# Fitting a minibinder to a VOC domain protein

The surface this binder covers runs from an acidic helix, which also presents a tyrosine, across a hydrophobic strand and onto the neighboring loops. It belongs to a VOC domain-containing protein from Pseudoalteromonadaceae.

Target sequence: MRYLKTIIYVDNVEEVLDFYYQAFGLSAVEFTESADYGELNTGQVTLGFASHPYAQAQFKQSYIRSQPKQPALGFELTMLCNNVSESYDKAVAAGAEPLMPPCSKNEHTQAYVRAIDGTLVALVS

Starting minibinder, 89 residues: DDLDDADFEEAARIFANSDNEKVRRFFRVFEHFWDLFRAGNLDNPRDALTQLRYLRFKLRRIYNSGGITEEQYRFMLRVLERLFERLSQ

Predicted complex (target, then binder):
Amino acid sequence: MRYLKTIIYVDNVEEVLDFYYQAFGLSAVEFTESADYGELNTGQVTLGFASHPYAQAQFKQSYIRSQPKQPALGFELTMLCNNVSESYDKAVAAGAEPLMPPCSKNEHTQAYVRAIDGTLVALVS
Amino acid sequence: DDLDDADFEEAARIFANSDNEKVRRFFRVFEHFWDLFRAGNLDNPRDALTQLRYLRFKLRRIYNSGGITEEQYRFMLRVLERLFERLSQ
Repeated sequence: MRYLKTIIYVDNVEEVLDFYYQAFGLSAVEFTESADYGELNTGQVTLGFASHPYAQAQFKQSYIRSQPKQPALGFELTMLCNNVSESYDKAVAAGAEPLMPPCSKNEHTQAYVRAIDGTLVALVS
Repeated sequence: DDLDDADFEEAARIFANSDNEKVRRFFRVFEHFWDLFRAGNLDNPRDALTQLRYLRFKLRRIYNSGGITEEQYRFMLRVLERLFERLSQ
């Protein structure tokens, strides 16, 4: 068995793909003609986004939808950065919600934002 | 050489201040790409070509929805195709 990809279910796939490119430099590498599914190149494991109707067509179980104005779901994405302060500023300028400003300890810098889909994102060096 | 700031300025005139939010969002994504291209900061040519395909996809969607005219579509498509050719070396 191999871990293939992570999929985050979102309200608007195209807006989220655009956000992740502007905020973190992750390019869209796969997307459907109806724009209800897309994938980002992370340089590692594939990160995908799907619409709620796309997900519900695959399975009938309900789930808690990630929303920027609700408590975050219990997972995070961690982004390795060359410069956390610059990456944090770019993410906020692209529409991310600031959570924890850049803080340095023992030659490591860390910050947190929420993506426009409500996902917790750690920026680390 | 056949891509310059005049092409960017024309794209900005058409797309940046459109009444259509999808058209304005297209331009913000394109502007981000253009700034990296002009600065020589496109680190991975394969990723850059993939992003251009995505921009072309977005452009077609706003054209099909009536957000831009055929002339505006053809202009912008030509800009994206020249970028693609430049980066495919």

The binder's second helix places Arg25, Val29 and His32 against the target helix. Its third helix sets Tyr54 and Phe57 against target Phe31, while binder Lys58, Arg60 and Arg61 pair with target acids.

All structures and binding outcomes here are computed predictions, not measurements. Each mutant is built on the incumbent, the best design so far, and compared with it. Replacements are always in the binder.

## Thr50 to Ser

In the Thr50 to Ser mutant, predicted recognition of the target is better, making it the incumbent. Either side chain rests against target Val29 from the third helix. Elsewhere, binder Arg25 gains packing against target Asp18, and binder Asp47 against target Asn41. Losing a methyl group may let the binder settle closer.

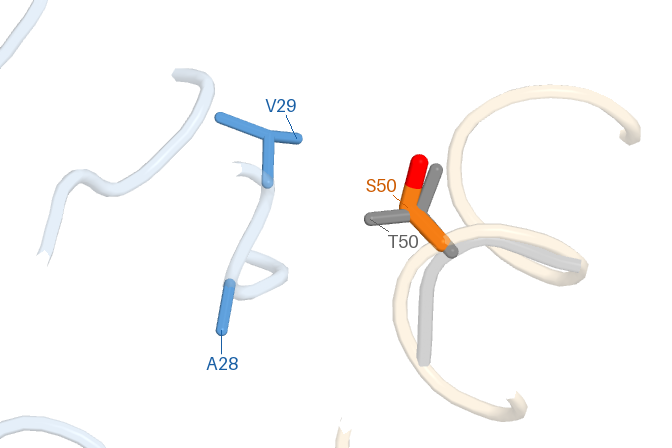
Thr50 to Ser, with the old side chain gray, the new one orange, and target Ala28 and Val29 blue. In every panel, a dashed line is a polar contact in that particular model; the discussion ignores those that don't recur across predictions.

## Lys58 to Leu

Changing Lys58 to Leu lowers the binder's predicted affinity. This third-helix lysine forms salt bridges with target Glu14 and Asp18, whereas leucine only leans on Glu14. The acids probably need a positive partner here, and lysine stays.

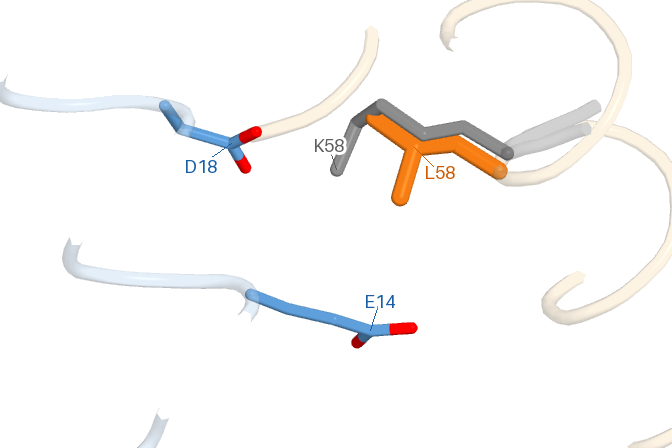
Lys58 to Leu beside target Glu14 and Asp18.

## Phe33 to Tyr

When Phe33 to Tyr enters the incumbent, modeled binding is greatly weakened. The second-helix phenylalanine only grazes target Tyr21, and the mutant cannot be placed reliably on the target. The added hydroxyl may be hard to bury, but the contacts do not explain so large a loss.

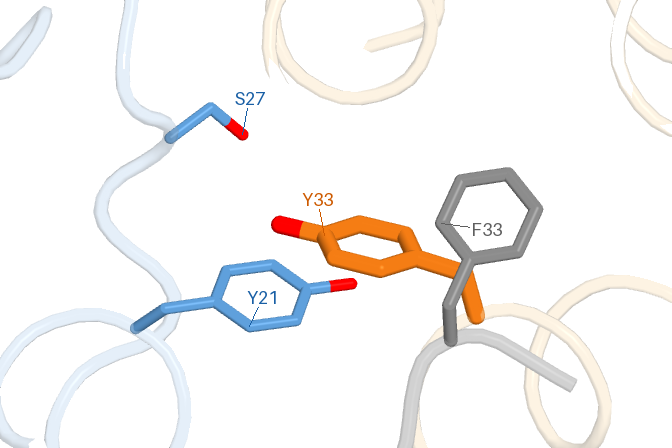
Phe33 to Tyr, overlaid on the earlier design's pose, near target Tyr21 and Ser27.

## Tyr54 to Phe

Changing Tyr54 to Phe is expected to leave binding essentially intact. The ring still lies against target Leu17, Ala28 and Phe31, although the hydrogen bond to target Asp18 disappears. The hydroxyl therefore seems to add little. The incumbent keeps tyrosine.

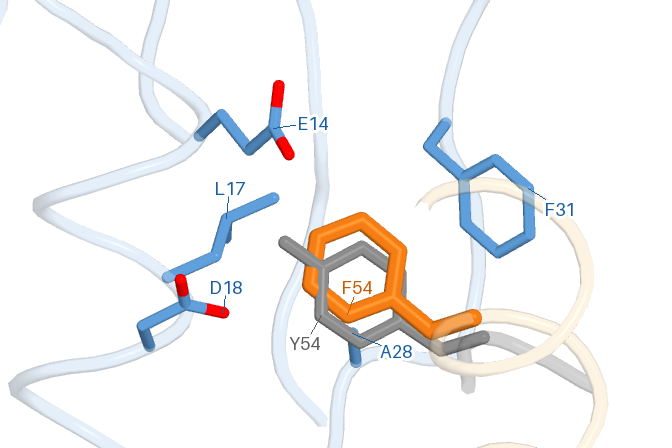
Tyr54 to Phe among target Leu17, Asp18, Ala28 and Phe31.

## Gln51 to Glu

Gln51 to Glu yields a looser predicted binder and is dropped. Both residues, in the third helix, touch target Tyr21 and hydrogen bond to the backbone of target Ala28. Binder Ser50 gains a bond to that backbone, while binder Asp47 loses its packing against target Asn41. Partly burying a negative charge on an acidic surface is a plausible cost.

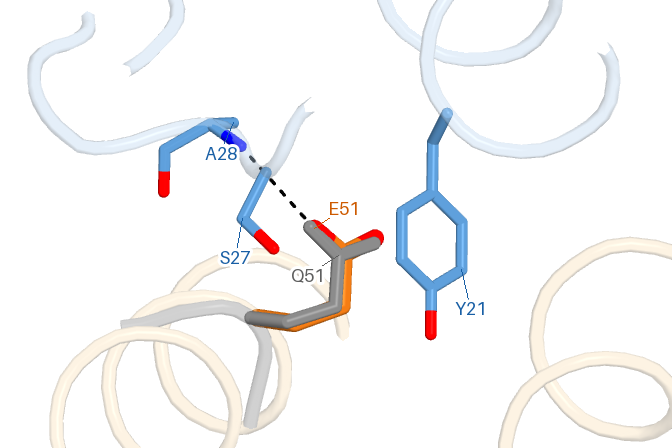
Gln51 to Glu with target Tyr21, Ser27 and Ala28.

## Phe33 to Gln, Tyr54 to Leu and Phe57 to Leu

With Phe33 to Gln, Tyr54 to Leu and Phe57 to Leu together, predicted recognition is far poorer. In the incumbent, Phe33 brushes target Tyr21, Tyr54 covers target Leu17, Ala28 and Phe31, and Phe57 covers target Phe31, Glu33 and Ala35. Without these rings no dependable bound arrangement emerges, though the blame cannot be assigned to one replacement.

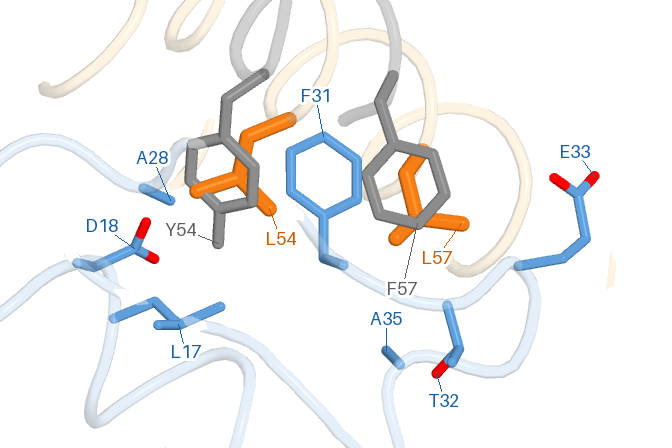
Tyr54 to Leu and Phe57 to Leu near target Leu17, Ala28, Phe31, Glu33 and Ala35.

## Ser50 to Leu

Introducing Ser50 to Leu reduces computed affinity. Leucine still meets target Val29, but binder Asp47 loses its packing against target Asn41, and binder Gln51 its hydrogen bond to the target Ala28 backbone. The extra bulk may push these neighbors away.

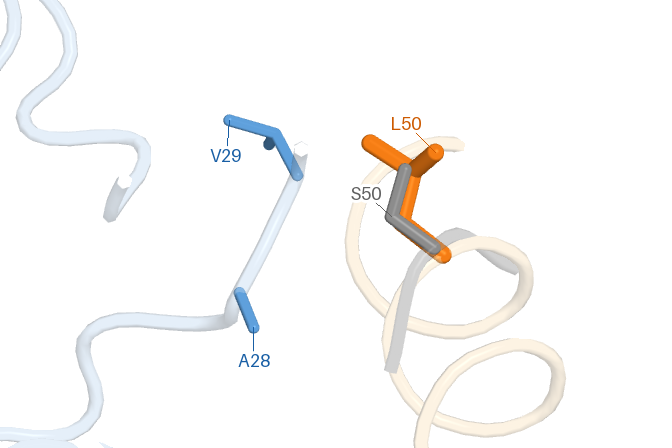
Ser50 to Leu beside target Ala28 and Val29.

## His32 to Gln, Ser50 to Val and Tyr54 to Trp

When His32 to Gln, Ser50 to Val and Tyr54 to Trp are combined, predicted binding is weakened, so the set is dropped. Yet each adds contacts: glutamine bonds to the target Tyr21 backbone, valine reaches target Ala28, and tryptophan extends to target Glu14 and Ala35. These gains do not explain the loss. Crowding at position 50 is possible, but this mutant does not isolate it.

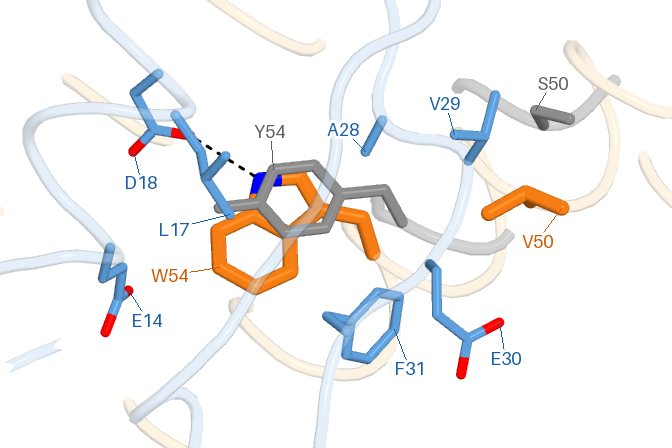
Tyr54 to Trp and Ser50 to Val with target Glu14, Leu17, Asp18, Ala28, Val29 and Phe31.

## Glu21 to Gln

Introducing Glu21 to Gln is predicted to leave binding about the same. This second-helix glutamate sits near the like charge of target Glu15, while glutamine makes no lasting target contact. Any repulsion relieved seems minor, and glutamate stays.

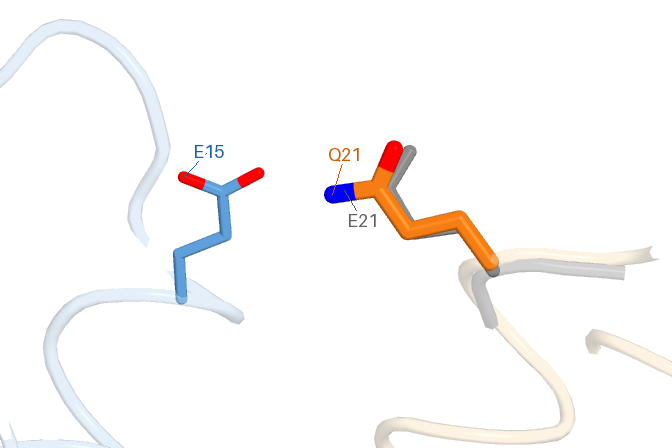
Glu21 to Gln near target Glu15.

## Val29 to Ser

Val29 to Ser yields a much looser binder in the model. The binder's valine nestles against target Asp18 and Tyr21, while serine instead hydrogen bonds to target Gln22. Binder Lys58 also loses its salt bridge to target Glu14. The new polar contact apparently cannot replace nonpolar packing against this helix.

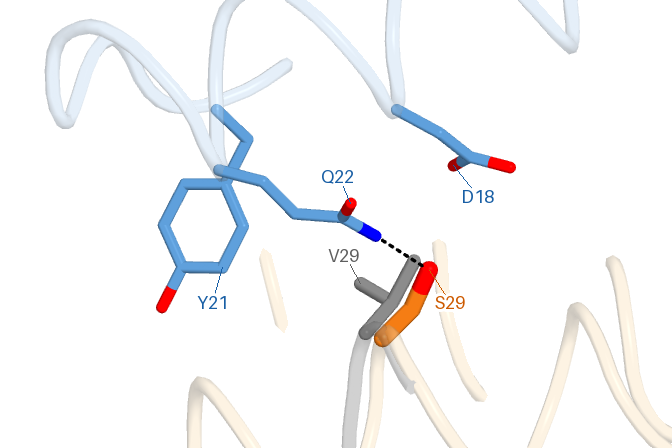
Binder Val29 to Ser with target Asp18, Tyr21 and Gln22.

## Arg53 to Ala

In the Arg53 to Ala mutant, predicted recognition is essentially intact. Either residue only skims target Phe31 from the third helix, which suggests a peripheral position. The replacement is not carried forward.

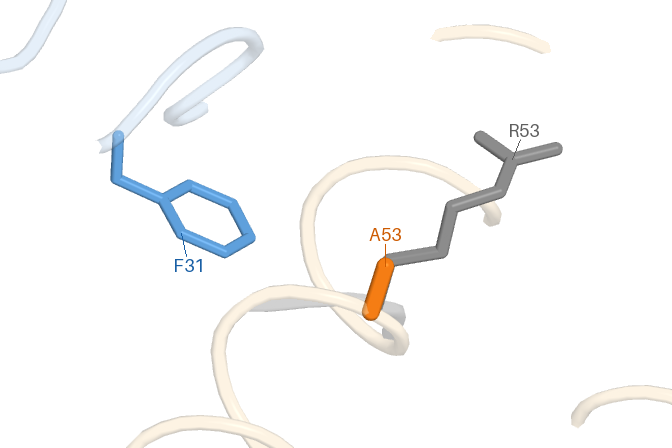
Arg53 to Ala beside target Phe31.

## Ser50 to Ile

Changing Ser50 to Ile sharply lowers predicted affinity. Contact with target Val29 persists, but the packing that arrived with serine is lost: binder Arg25 against target Asp18, and binder Asp47 against target Asn41. Isoleucine is bulky and branches close to the backbone, which probably suits this spot even less than leucine does.

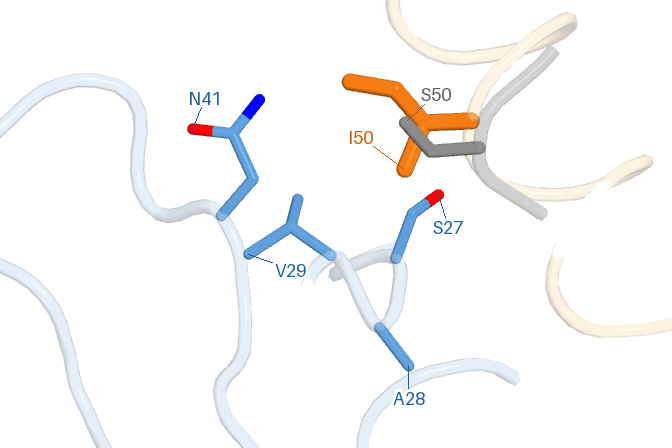
Ser50 to Ile among target Ser27, Ala28, Val29 and Asn41.

## Lys58 to Pro

When Lys58 to Pro is introduced, computed binding is severely weakened, and the model finds no trustworthy placement for the binder. Proline cannot reproduce lysine's salt bridges to target Glu14 and Asp18. Lacking a backbone amide hydrogen, it probably disrupts the third helix too.

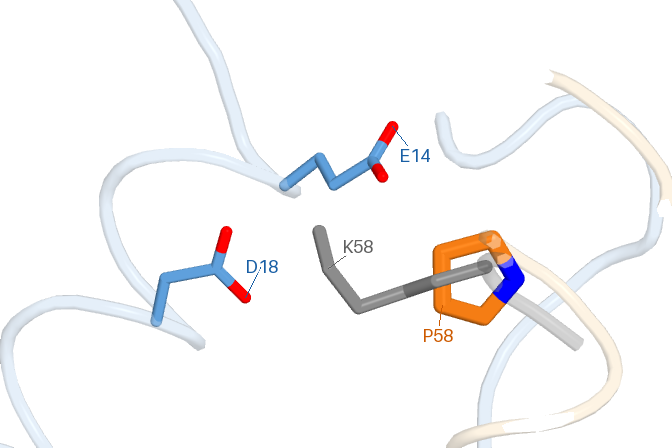
Lys58 to Pro, overlaid on the earlier design's pose, with target Glu14 and Asp18.

## Asp47 to Lys

Changing Asp47 to Lys is expected to lower binding. The third-helix aspartate touches and hydrogen bonds to Asn41 in a target loop. Lysine bonds to the target Gly25 backbone instead, apparently a poor exchange for contact with Asn41.

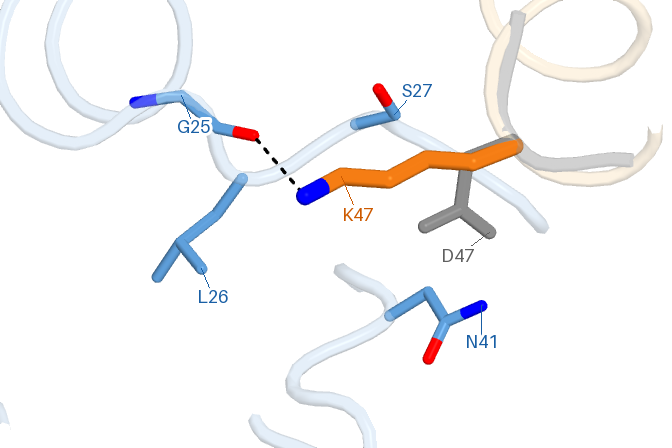
Asp47 to Lys near target Gly25, Leu26, Ser27 and Asn41.

## Tyr54 to Gln

Tyr54 to Gln gives a far looser predicted binder. Glutamine still touches target Phe31 but loses target Leu17, Ala28 and Asp18, and binder Phe57 slips off target Ala35. Since phenylalanine is tolerated here, the missing ring is the likely cause.

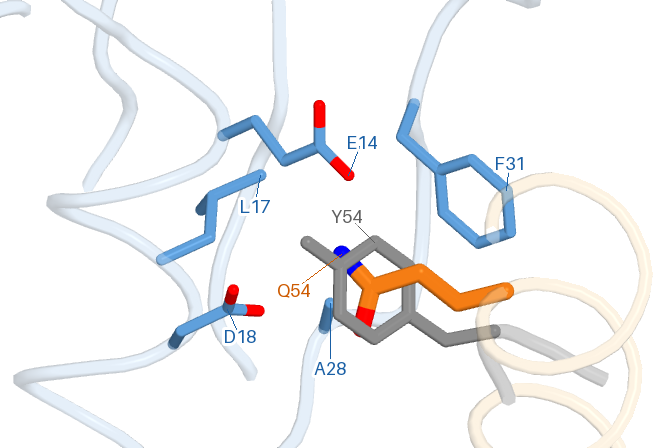
Tyr54 to Gln among target Leu17, Asp18, Ala28 and Phe31.

## Lys22 to Arg, Tyr54 to Trp and Lys58 to Arg

With Lys22 to Arg, Tyr54 to Trp and Lys58 to Arg, predicted recognition is better, and all three join Ser50 in the incumbent. In the second helix, Arg22 forms a salt bridge to target Glu14, where lysine has no stable contact. Trp54 retains tyrosine's partners, Arg58 retains the bridges to target Glu14 and Asp18, and both now press against Glu14. Enclosing that acid more fully may be the benefit, though no single replacement can be credited.

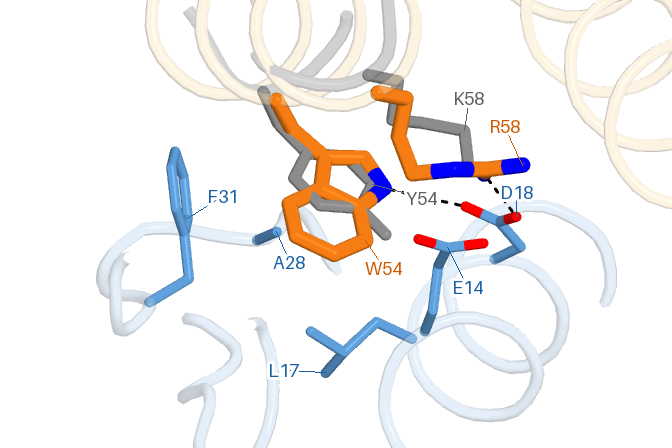
Tyr54 to Trp and Lys58 to Arg with target Glu14, Leu17, Asp18, Ala28 and Phe31.

## His32 to Gln

Introducing His32 to Gln alone raises predicted affinity, and it is kept. Glutamine preserves histidine's packing against target Tyr21 and Gln22 and adds a hydrogen bond to the Tyr21 backbone, the likely source of the gain. A replacement from a losing combination can thus still be useful.

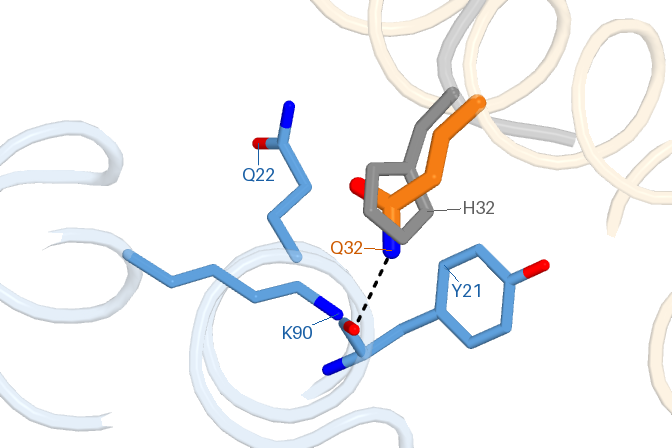
His32 to Gln near target Tyr21, Gln22 and Lys90.

## Asp47 to Ile

When Asp47 to Ile enters the incumbent, modeled binding improves, and the replacement carries forward. Isoleucine gives up the hydrogen bond to target Asn41 but, unlike lysine, stays against that residue. Packing may matter more than the bond here, and a nonpolar group costs less to remove from water.

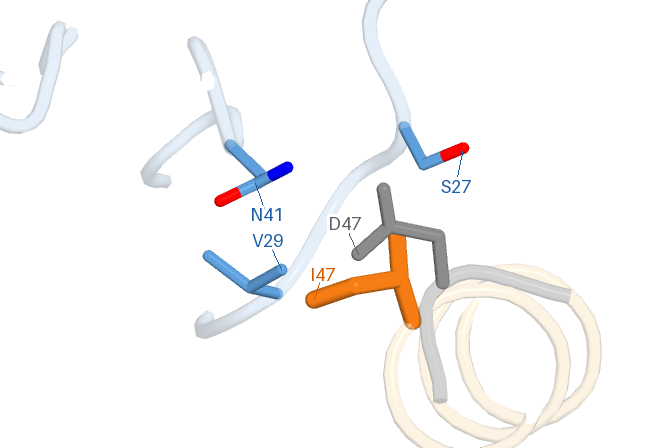
Asp47 to Ile with target Ser27, Val29 and Asn41.

## Arg58 to Asn

Changing Arg58 to Asn is predicted to lower binding drastically, so arginine stays. The mutant has no well-defined position on the target. Short, neutral asparagine presumably cannot stand in for arginine's salt bridges to target Glu14 and Asp18.

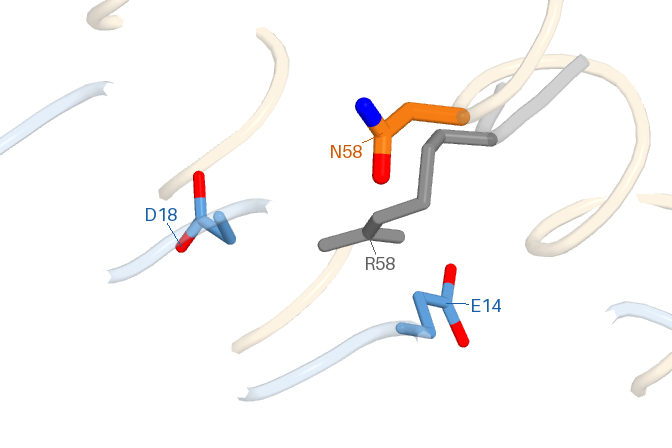
Arg58 to Asn beside target Glu14 and Asp18.

## The resulting design

The best design overall carries Lys22 to Arg, His32 to Gln, Asp47 to Ile, Thr50 to Ser, Tyr54 to Trp and Lys58 to Arg. It is predicted to bind far better than the start, with a confidently modeled interface.

Final sequence: DDLDDADFEEAARIFANSDNERVRRFFRVFEQFWDLFRAGNLDNPRIALSQLRWLRFRLRRIYNSGGITEEQYRFMLRVLERLFERLSQ

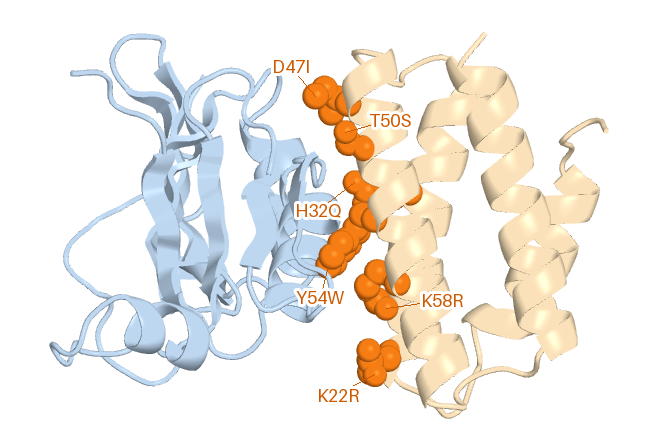
The final complex, with the target pale blue, the binder pale orange, and side chains that differ from the start as orange spheres.

## What this target wants

The predictions favor an aromatic ring at binder position 54, over target Leu17, Ala28 and Phe31, with binder Phe57 alongside. They also favor long, positive side chains facing target Glu14 and Asp18, most clearly at binder position 58, accompanied by arginines at 22, 25 and 61.

Against target Tyr21, the preferred binder residues are a nonpolar valine at 29 and neutral glutamines at 32 and 51, which bond to the target backbone. Binder position 50 does best with a small serine, and 47 with an isoleucine against target Asn41.

In the binder, the predictions argue against bulk at 50, glutamate at 51, lysine at 47, serine at 29, and losing either the ring at 54 or the charge at 58. They also favor leaving binder Phe33 alone, however little it touches the target.